Tuning a nanobody to a thioredoxin-like protein

A cysteine, the first in a Cys-Ala-Gly-Cys motif, marks the site considered here on a thioredoxin-like protein from Dielma fastidiosa. Around it lie strands, loops and a helix bearing both hydrophobic and charged side chains.

Target: MKKFKLIQLNGDVCAGCAQNLPVVRQVLANRDDCDFVEIGELEEIAKIVRRYGLTHLPALVLLGNNEFIGEVHGYQPEEILAVWLDAKIEQFNRQGERA

Starting nanobody: QVQLVESGGGSVQAGGSLRLSCAASGSIFDARAMGWFRQAPGKEREGVAALLTNGAFAYYANSVKGRFTVSLDNAKNTVYLQMNSLKPEDTALYYCAALKDLEDFLKGDDDTAYWGQGTQVTVSA

Folding the sequences together gives this model.
């Protein structure tokens, strides 16, 4: 089980979700510490939205050790998503080192 | 003050199509989604379809996926439900709702929603 999980919340209609898939695959190709999951069932999406307090969709949600780290919305260019993901993971790991 | 007015209901034979409209007047400032619900005689009200107000994200009940399409016209402040391949089981009073968040669609009776008066859809065999 990997420490990080990136979740894409797909709707039955989700502008930009299909466009995000090749970007996410490219970003994750350079690391082995993050799983990717797509969730399309409404009940599951609603649980995630409520549990983590998401206010906007479509969303990519990042968890570390099953804890919410961050989210991004809509289509994300590869460079932007990569920088965001690296920064969030580095921040989470630094917090764990100092505990 | 929000008023939601549904229209487009009627009678149709199985396999037919109808398009429902929901015109919103006034401010729906607190609503992040628009939804369609239906209530058949003797049944609980159920969610049919929901669309976020940015138009980019929609959901459908499993019983209507592939047959119904929800859409939004921001210029007219109107949400639509295109219903194709209608079945007798789709017979119900259809309501439009303005939803505070997506979870309200699942619950169907959350009092944070604004409701229209409903439009009847009847599908004969």
């Amino acid at each position: 089980m990997k420490k990080f999980k990136l979740i894409q919340l797909n709707g039955d209609v989700c502008a930009g979700c299909a466009q995000n898939l090749p970007v996410v695959r490219q970003v994750l190709a350079n690391r082995d510490d993050c799983d990717f999951v797509e969730i399309g069932e409404l009940e599951e999406i609603a649980k995630i939205v409520r549990r983590y307090g998401l206010t906007h969709l479509p969303a990519l949600v990042l968890l570390g050790n099953n804890e919410f780290i961050g989210e991004v919305h809509g289509y994300q260019p590869e460079e932007i998503l990569a920088v965001w993901l690296d920064a969030k993971i580095e921040q989470f790991n630094r917090q764990g080192e100092r505990a | 003050q929000v008023q939601l007015v549904e229209s487009g209901g009627g009678s149709v034979q199985a396999g037919g199509s109808l398009r429902l409209s929901c015109a919103a007047s006034g401010s729906i400032f607190d609503a992040r989604a628009m939804g369609w619900f239906r209530q058949a005689p003797g049944k609980e009200r159920e969610g049919v379809a929901a669309l976020l107000t940015n138009g980019a994200f929609a959901y459908y009940a499993n019983s209507v996926k592939g047959r119904f399409t929800v859409s939004l016209d921001n210029a007219k402040n109107t949400v639509y439900l295109q219903m194709n391949s209608l079945k007798p089981e789709d017979t119900a009073l259809y309501y439009c709702a303005a939803l505070k968040d997506l979870e309200d669609f699942l619950k169907g009776d959350d009092d944070t929603a604004y409701w229209g008066q409903g439009t009847q859809v009847t599908v004969s065999a």

All structures and binding effects here are computed rather than measured, and they may be mistaken. Residues are numbered sequentially along each chain, not by an antibody scheme. Each step makes substitutions in the nanobody and compares the result with the parent, the best design so far. The first parent has no reliable pose on the target.

Step 1. N54G+F57V+L106W shrinks two CDR2 residues and enlarges one in CDR3, none of which has defined contacts. The variant scores below the parent. It too lacks a reliable pose, so no contact explains the drop.

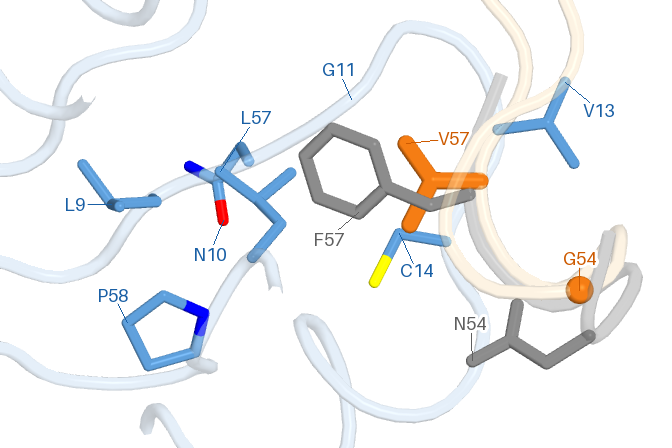
F57V and N54G near target Gly11, Cys14 and Leu57, with old side chains gray, new ones orange and target residues blue. The close-ups each come from a single predicted structure, whose polar contacts are dashed; only those that persist from model to model count as bonds in the text.

Step 2. A56I+A58E+Y59W+L102M alters three CDR2 positions and one in CDR3, again without known partners. By the score, the result is inferior. Its placement stays uncertain, and the set is dropped.

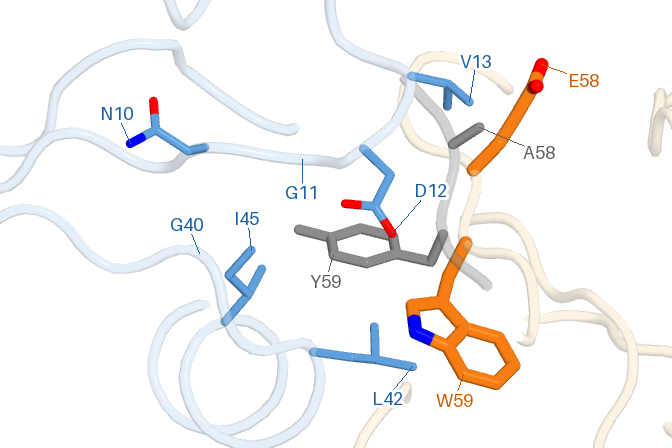
Y59W and A58E near target Asp12, Val13 and Leu42.

Step 3. L52F+F57Y+A58F puts new aromatic side chains into the still unplaced CDR2. This is predicted to destabilize the complex. The extra rings bring no dependable pose.

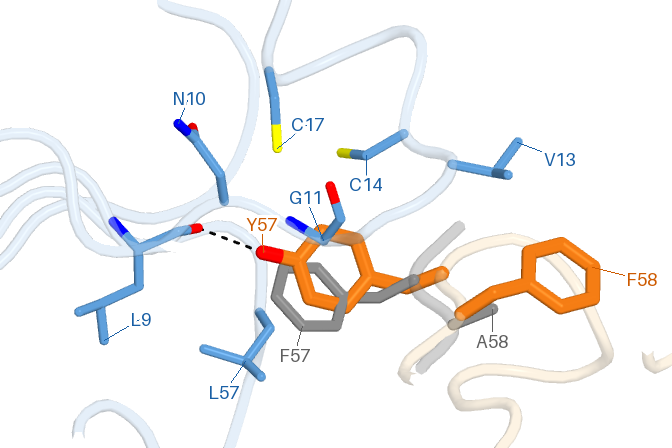
F57Y and A58F near target Val13, Cys14 and Leu57.

Step 4. T112W replaces a CDR3 threonine, whose contacts are undefined, with a bulky indole. It scores below the parent. Tryptophan here is not enough to settle the nanobody on the target.

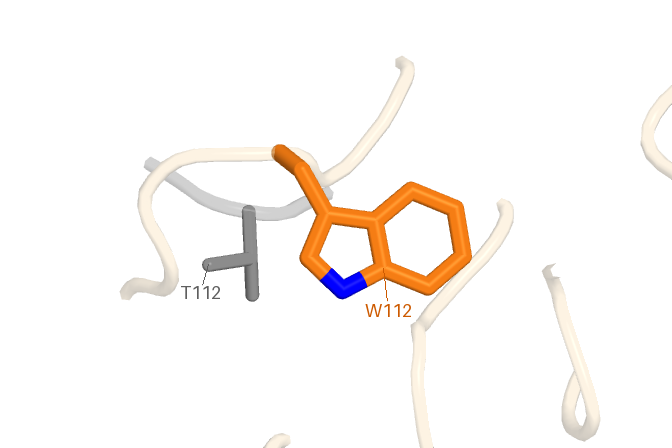
T112W, with the old binder laid onto the new pose and no target residue near enough to draw.

Step 5. L52S+F57W+L102F changes three hydrophobic residues of the unplaced starting design. The variant scores far above it and becomes the parent. A pose now emerges: binder Trp57 hydrogen-bonds to the backbone of target Leu9 and rests against Gly11, Cys14, Leu42, Ile45, Leu57 and Pro58. Binder Phe102 meets target Val49 and Leu57, the latter also grazed by binder Ser52. The indole plausibly anchors the pose, offering both a broad nonpolar face and a hydrogen-bond donor, though this step cannot separate the three substitutions.

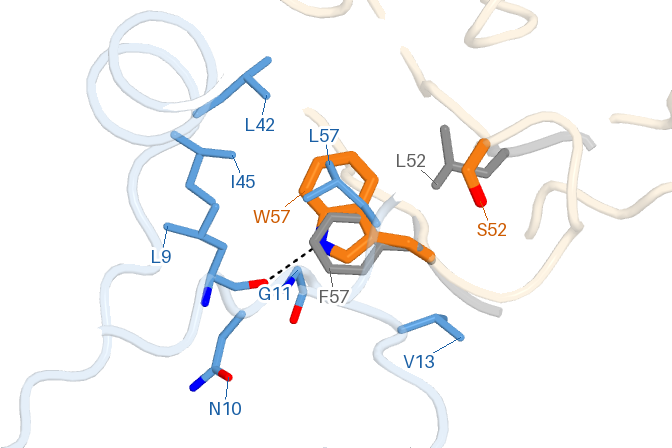
F57W and L52S near target Leu9, Leu42, Ile45 and Leu57.

Step 6. R32L+F102G+T112W+A113D spans CDR1 and CDR3. In the parent, binder Arg32 hydrogen-bonds to the backbone of target Leu54, binder Phe102 lies on target Val49 and Leu57, and binder Thr112 and Ala113 have no steady partners. The set is predicted to stabilize the complex and is kept.

The pose shifts. Binder Leu32 covers target Thr55, His56 and Leu57, and binder Trp112 covers target Leu42 and Ala46, while Gly102 and Asp113 make only glancing contact. Binder Phe37 and Ala50 also reach target Leu42, and Trp57 leaves target Cys14 and moves its hydrogen bond to the Asn10 backbone. Broader hydrophobic coverage may explain the gain. T112W, which lost on its own in step 4, now belongs to a winning set, so context may matter.

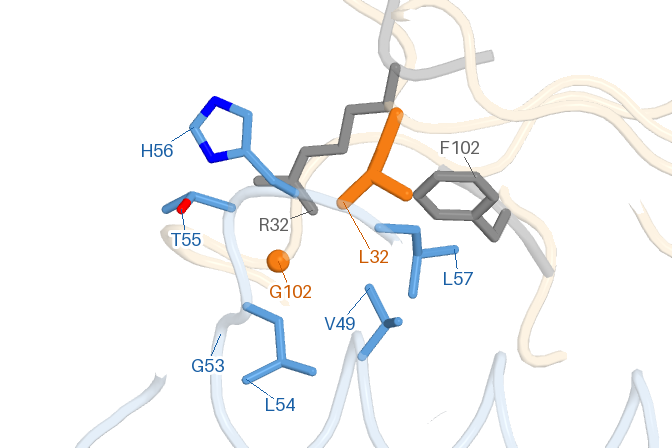
R32L and F102G near target Val49, Thr55, His56 and Leu57.

Step 7. Y59F removes the hydroxyl from a CDR2 tyrosine that leans on target Leu42. The variant is far inferior by the score. The ring still meets target Leu42 and adds Gly40, but binder Trp57 returns to target Leu9 and Cys14, and binder Ala56 loses its backbone hydrogen bond with target Ala15. The hydroxyl may help keep CDR2 aligned, although it has no identified partner on the target.

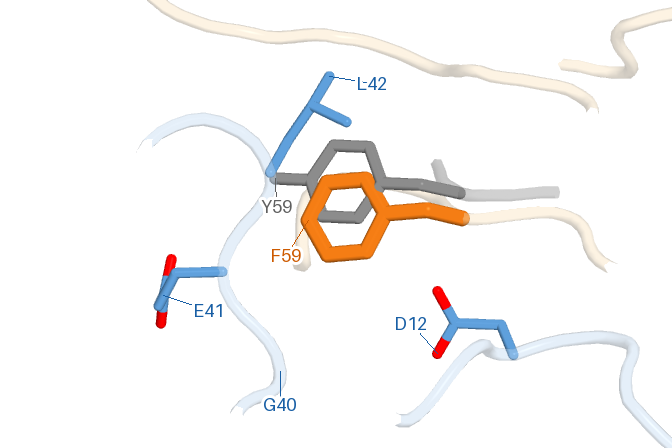
Y59F near target Asp12, Gly40 and Leu42.

Step 8. W57V puts a small branched side chain in place of the indole that bonds to the target's Asn10 backbone and touches Gly11, Leu42, Ile45, Leu57 and Pro58. A large destabilization is predicted. No reliable pose remains, probably because valine can neither fill that space nor donate a side-chain hydrogen bond. This single substitution supports the view of Trp57 as an anchor.

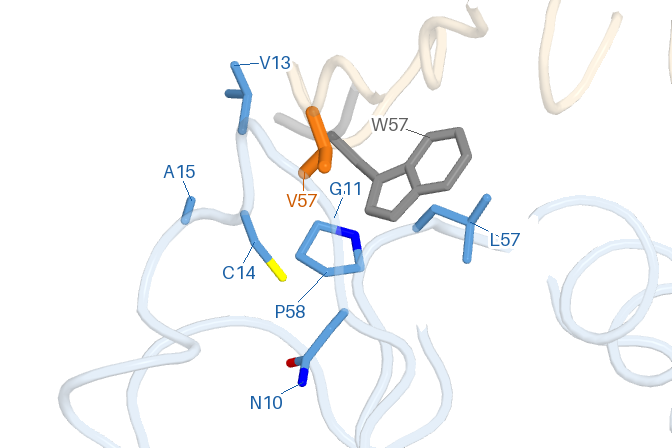
W57V laid onto the parent's pose, near target Asn10, Gly11, Leu57 and Pro58.

Step 9. A50V+Y59F+F105L+D113E alters two residues touching target Leu42 (Ala50 and Tyr59) and two near target Arg50 (Phe105 against it, Asp113 just in reach). The variant scores far below the parent. Its pose becomes uncertain. Y59F was already costly alone, so the other three cannot be judged.

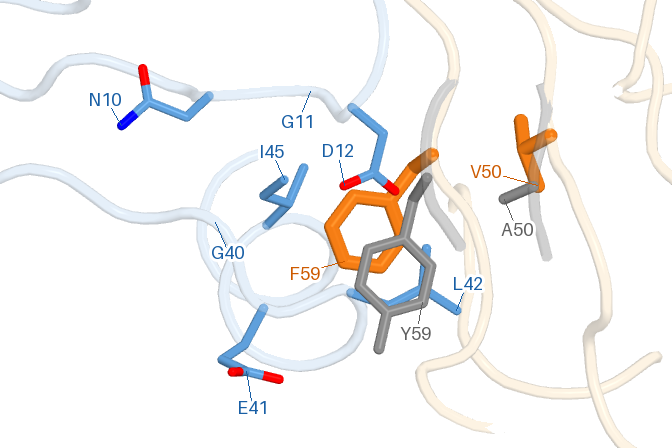
Y59F and A50V near target Gly40, Leu42 and Ile45.

Step 10. D111V removes a charge from a CDR3 residue that lies against target Ala46 and Lys47 and hydrogen-bonds through its backbone to Arg50. It is superior by the score and carries forward. Valine keeps these contacts and also presses on target Arg50, while binder Phe37 and Trp112 gain contact with target Glu43, the latter by a hydrogen bond. A nonpolar group probably suits the target's alanine and the aliphatic stems of its lysine and arginine.

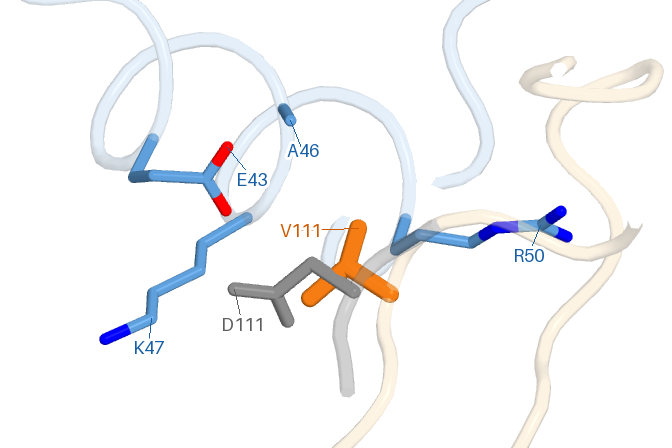
D111V near target Glu43, Ala46, Lys47 and Arg50.

Step 11. A56G deletes the methyl group of the CDR2 residue whose backbone pairs with target Ala15. The variant falls far below the parent in score. The pose shifts, leaving Gly56 only brushing target Thr55, His56 and Leu57. Binder Trp57 and Tyr59 gain contacts, but Asn54 loses its bond to the target's Leu57 backbone, and Leu32 leaves target Thr55 and His56. Glycine's flexibility may let the loop slip out of register.

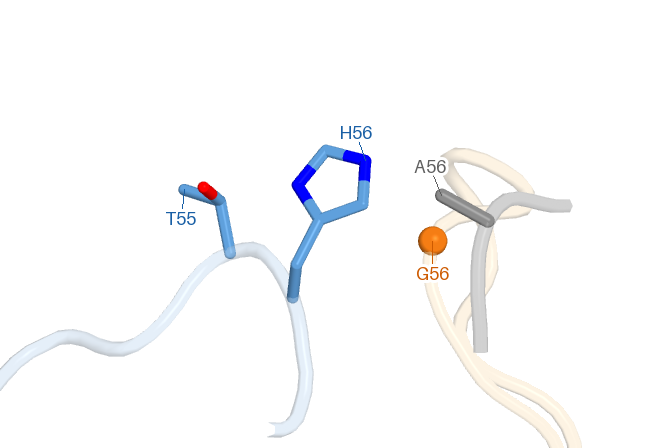
A56G near target Thr55 and His56, with the old binder laid onto the new pose.

Step 12. A58K+D101K+V111P touches CDR2 and CDR3. Binder Ala58 pairs its backbone with target Asp12 and Val13, Asp101 has no steady partner, and Val111 sits on target Ala46, Lys47 and Arg50. The variant scores above the parent and replaces it. Lys58 preserves the pairing, Lys101 skims target Thr55, and Pro111 keeps target Ala46 and Lys47 but gives up Arg50. Framework Arg45 gains a salt bridge with target Glu43. That bridge or a stiffer CDR3 could account for the gain, but no substitution can be singled out.

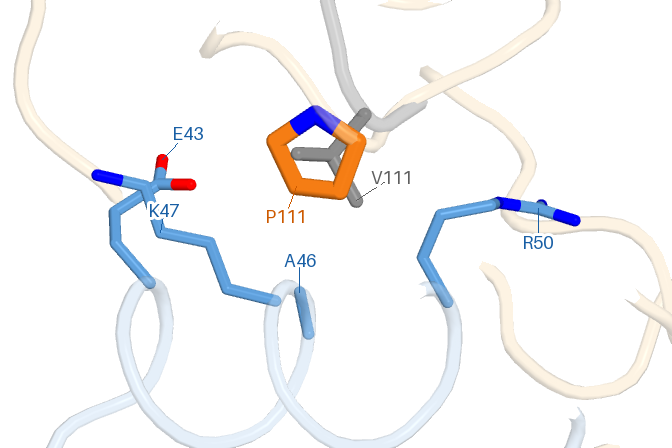
V111P near target Glu43, Ala46, Lys47 and Arg50.

Step 13. N54H+D104N+P111R replaces the asparagine bonded to the target's Leu57 backbone, an aspartate at the fringe of target Arg50, and the proline on target Ala46 and Lys47. The set is predicted to destabilize the complex greatly. No dependable pose survives. Histidine may not reproduce the bond, and the new arginine may be repelled by target Lys47 and Arg50.

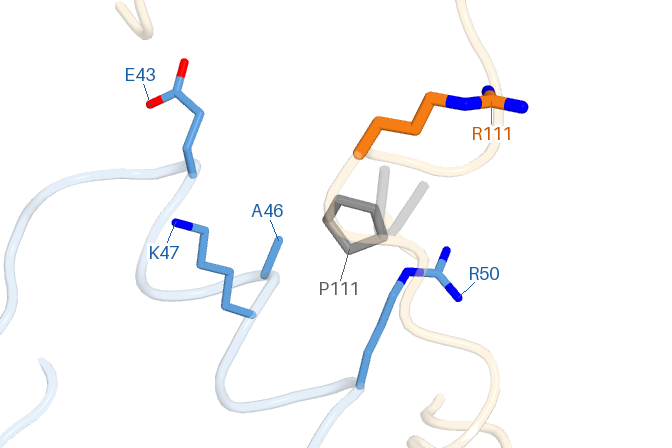
P111R near target Ala46, Lys47 and Arg50.

Step 14. N54R+K58L+L99F changes the same asparagine, the lysine paired with target Asp12 and Val13, and a CDR3 leucine resting on target Ala46 and Val49. By the score it is much inferior. Leu58 and Phe99 retain their predecessors' contacts, and binder Phe105 reaches target Arg51, but Arg54 has no steady partner. The lost hydrogen bond is the likeliest cause, though it is not tested alone.

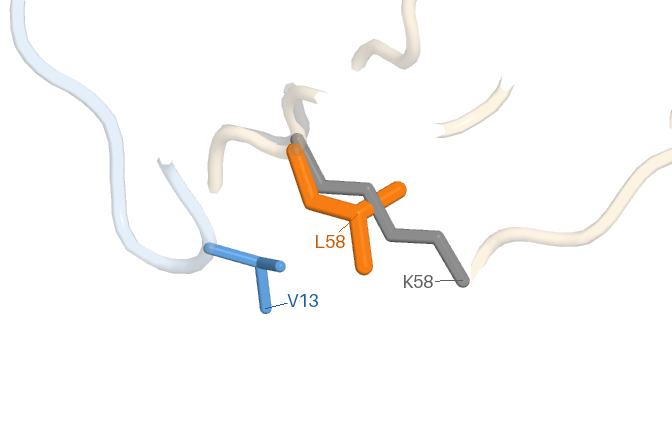
K58L beside target Val13.

Step 15. E103P places proline at a CDR3 position that only grazes target Arg50 and Gly53. It scores about level with the parent, which is retained. Pro103 settles on target Gly53, while binder Leu99 touches target Arg50 and binder Asp104 forms a salt bridge with it. Added contacts evidently need not improve a design.

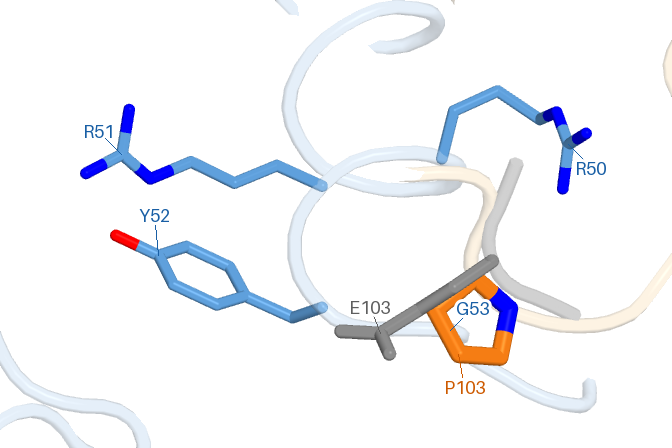
E103P near target Arg50, Arg51, Tyr52 and Gly53.

Step 16. N54M+L99K+D113L replaces binder Asn54, bonded to the target's Leu57 backbone, Leu99, on target Ala46 and Val49, and Asp113, by now salt-bridged to target Arg50. The variant scores far below the parent. It has no reliable pose. Each substitution could contribute, since together they remove two polar links and put a charge on a hydrophobic patch.

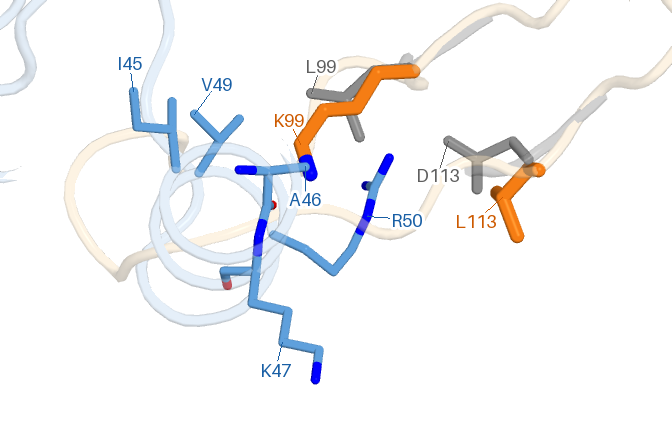
L99K and D113L laid onto the parent's pose, near target Ala46, Val49 and Arg50.

The best design is the one from step 12, which scores far above the start and has a confidently predicted interface. It carries R32L+L52S+F57W+A58K+D101K+L102G+D111P+T112W+A113D.

Final nanobody: QVQLVESGGGSVQAGGSLRLSCAASGSIFDALAMGWFRQAPGKEREGVAALSTNGAWKYYANSVKGRFTVSLDNAKNTVYLQMNSLKPEDTALYYCAALKKGEDFLKGDDPWDYWGQGTQVTVSA

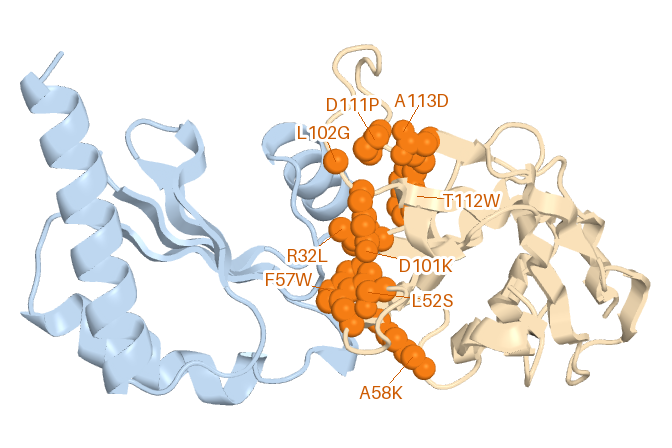
The final complex, with the target pale blue, the binder pale orange and side chains that differ from the start as orange spheres.

The predictions favor a binder built around CDR2. Position 57 wants tryptophan, lying among target Gly11, Ile45, Leu57 and Pro58 and bonding to the Asn10 backbone. Beside it, the backbones of Ala56 and residue 58 pair with target Ala15, Asp12 and Val13, and Tyr59 covers target Leu42. Asn54 appears worth keeping for its bond to the target's Leu57 backbone, although it was only replaced alongside other residues.

Elsewhere, the models favor nonpolar side chains: Leu32 on the target's Thr55 to Leu57 loop, and Leu99, Trp112 and valine or proline at 111 on the helix around target Ala46. Complementary charges complete the interface, with binder Arg45, Lys65 and Asp113 facing target Glu43, Asp12 and Arg50, respectively. The clearest things to avoid are valine at 57, glycine at 56, phenylalanine at 59 and, probably, a charged side chain at 111.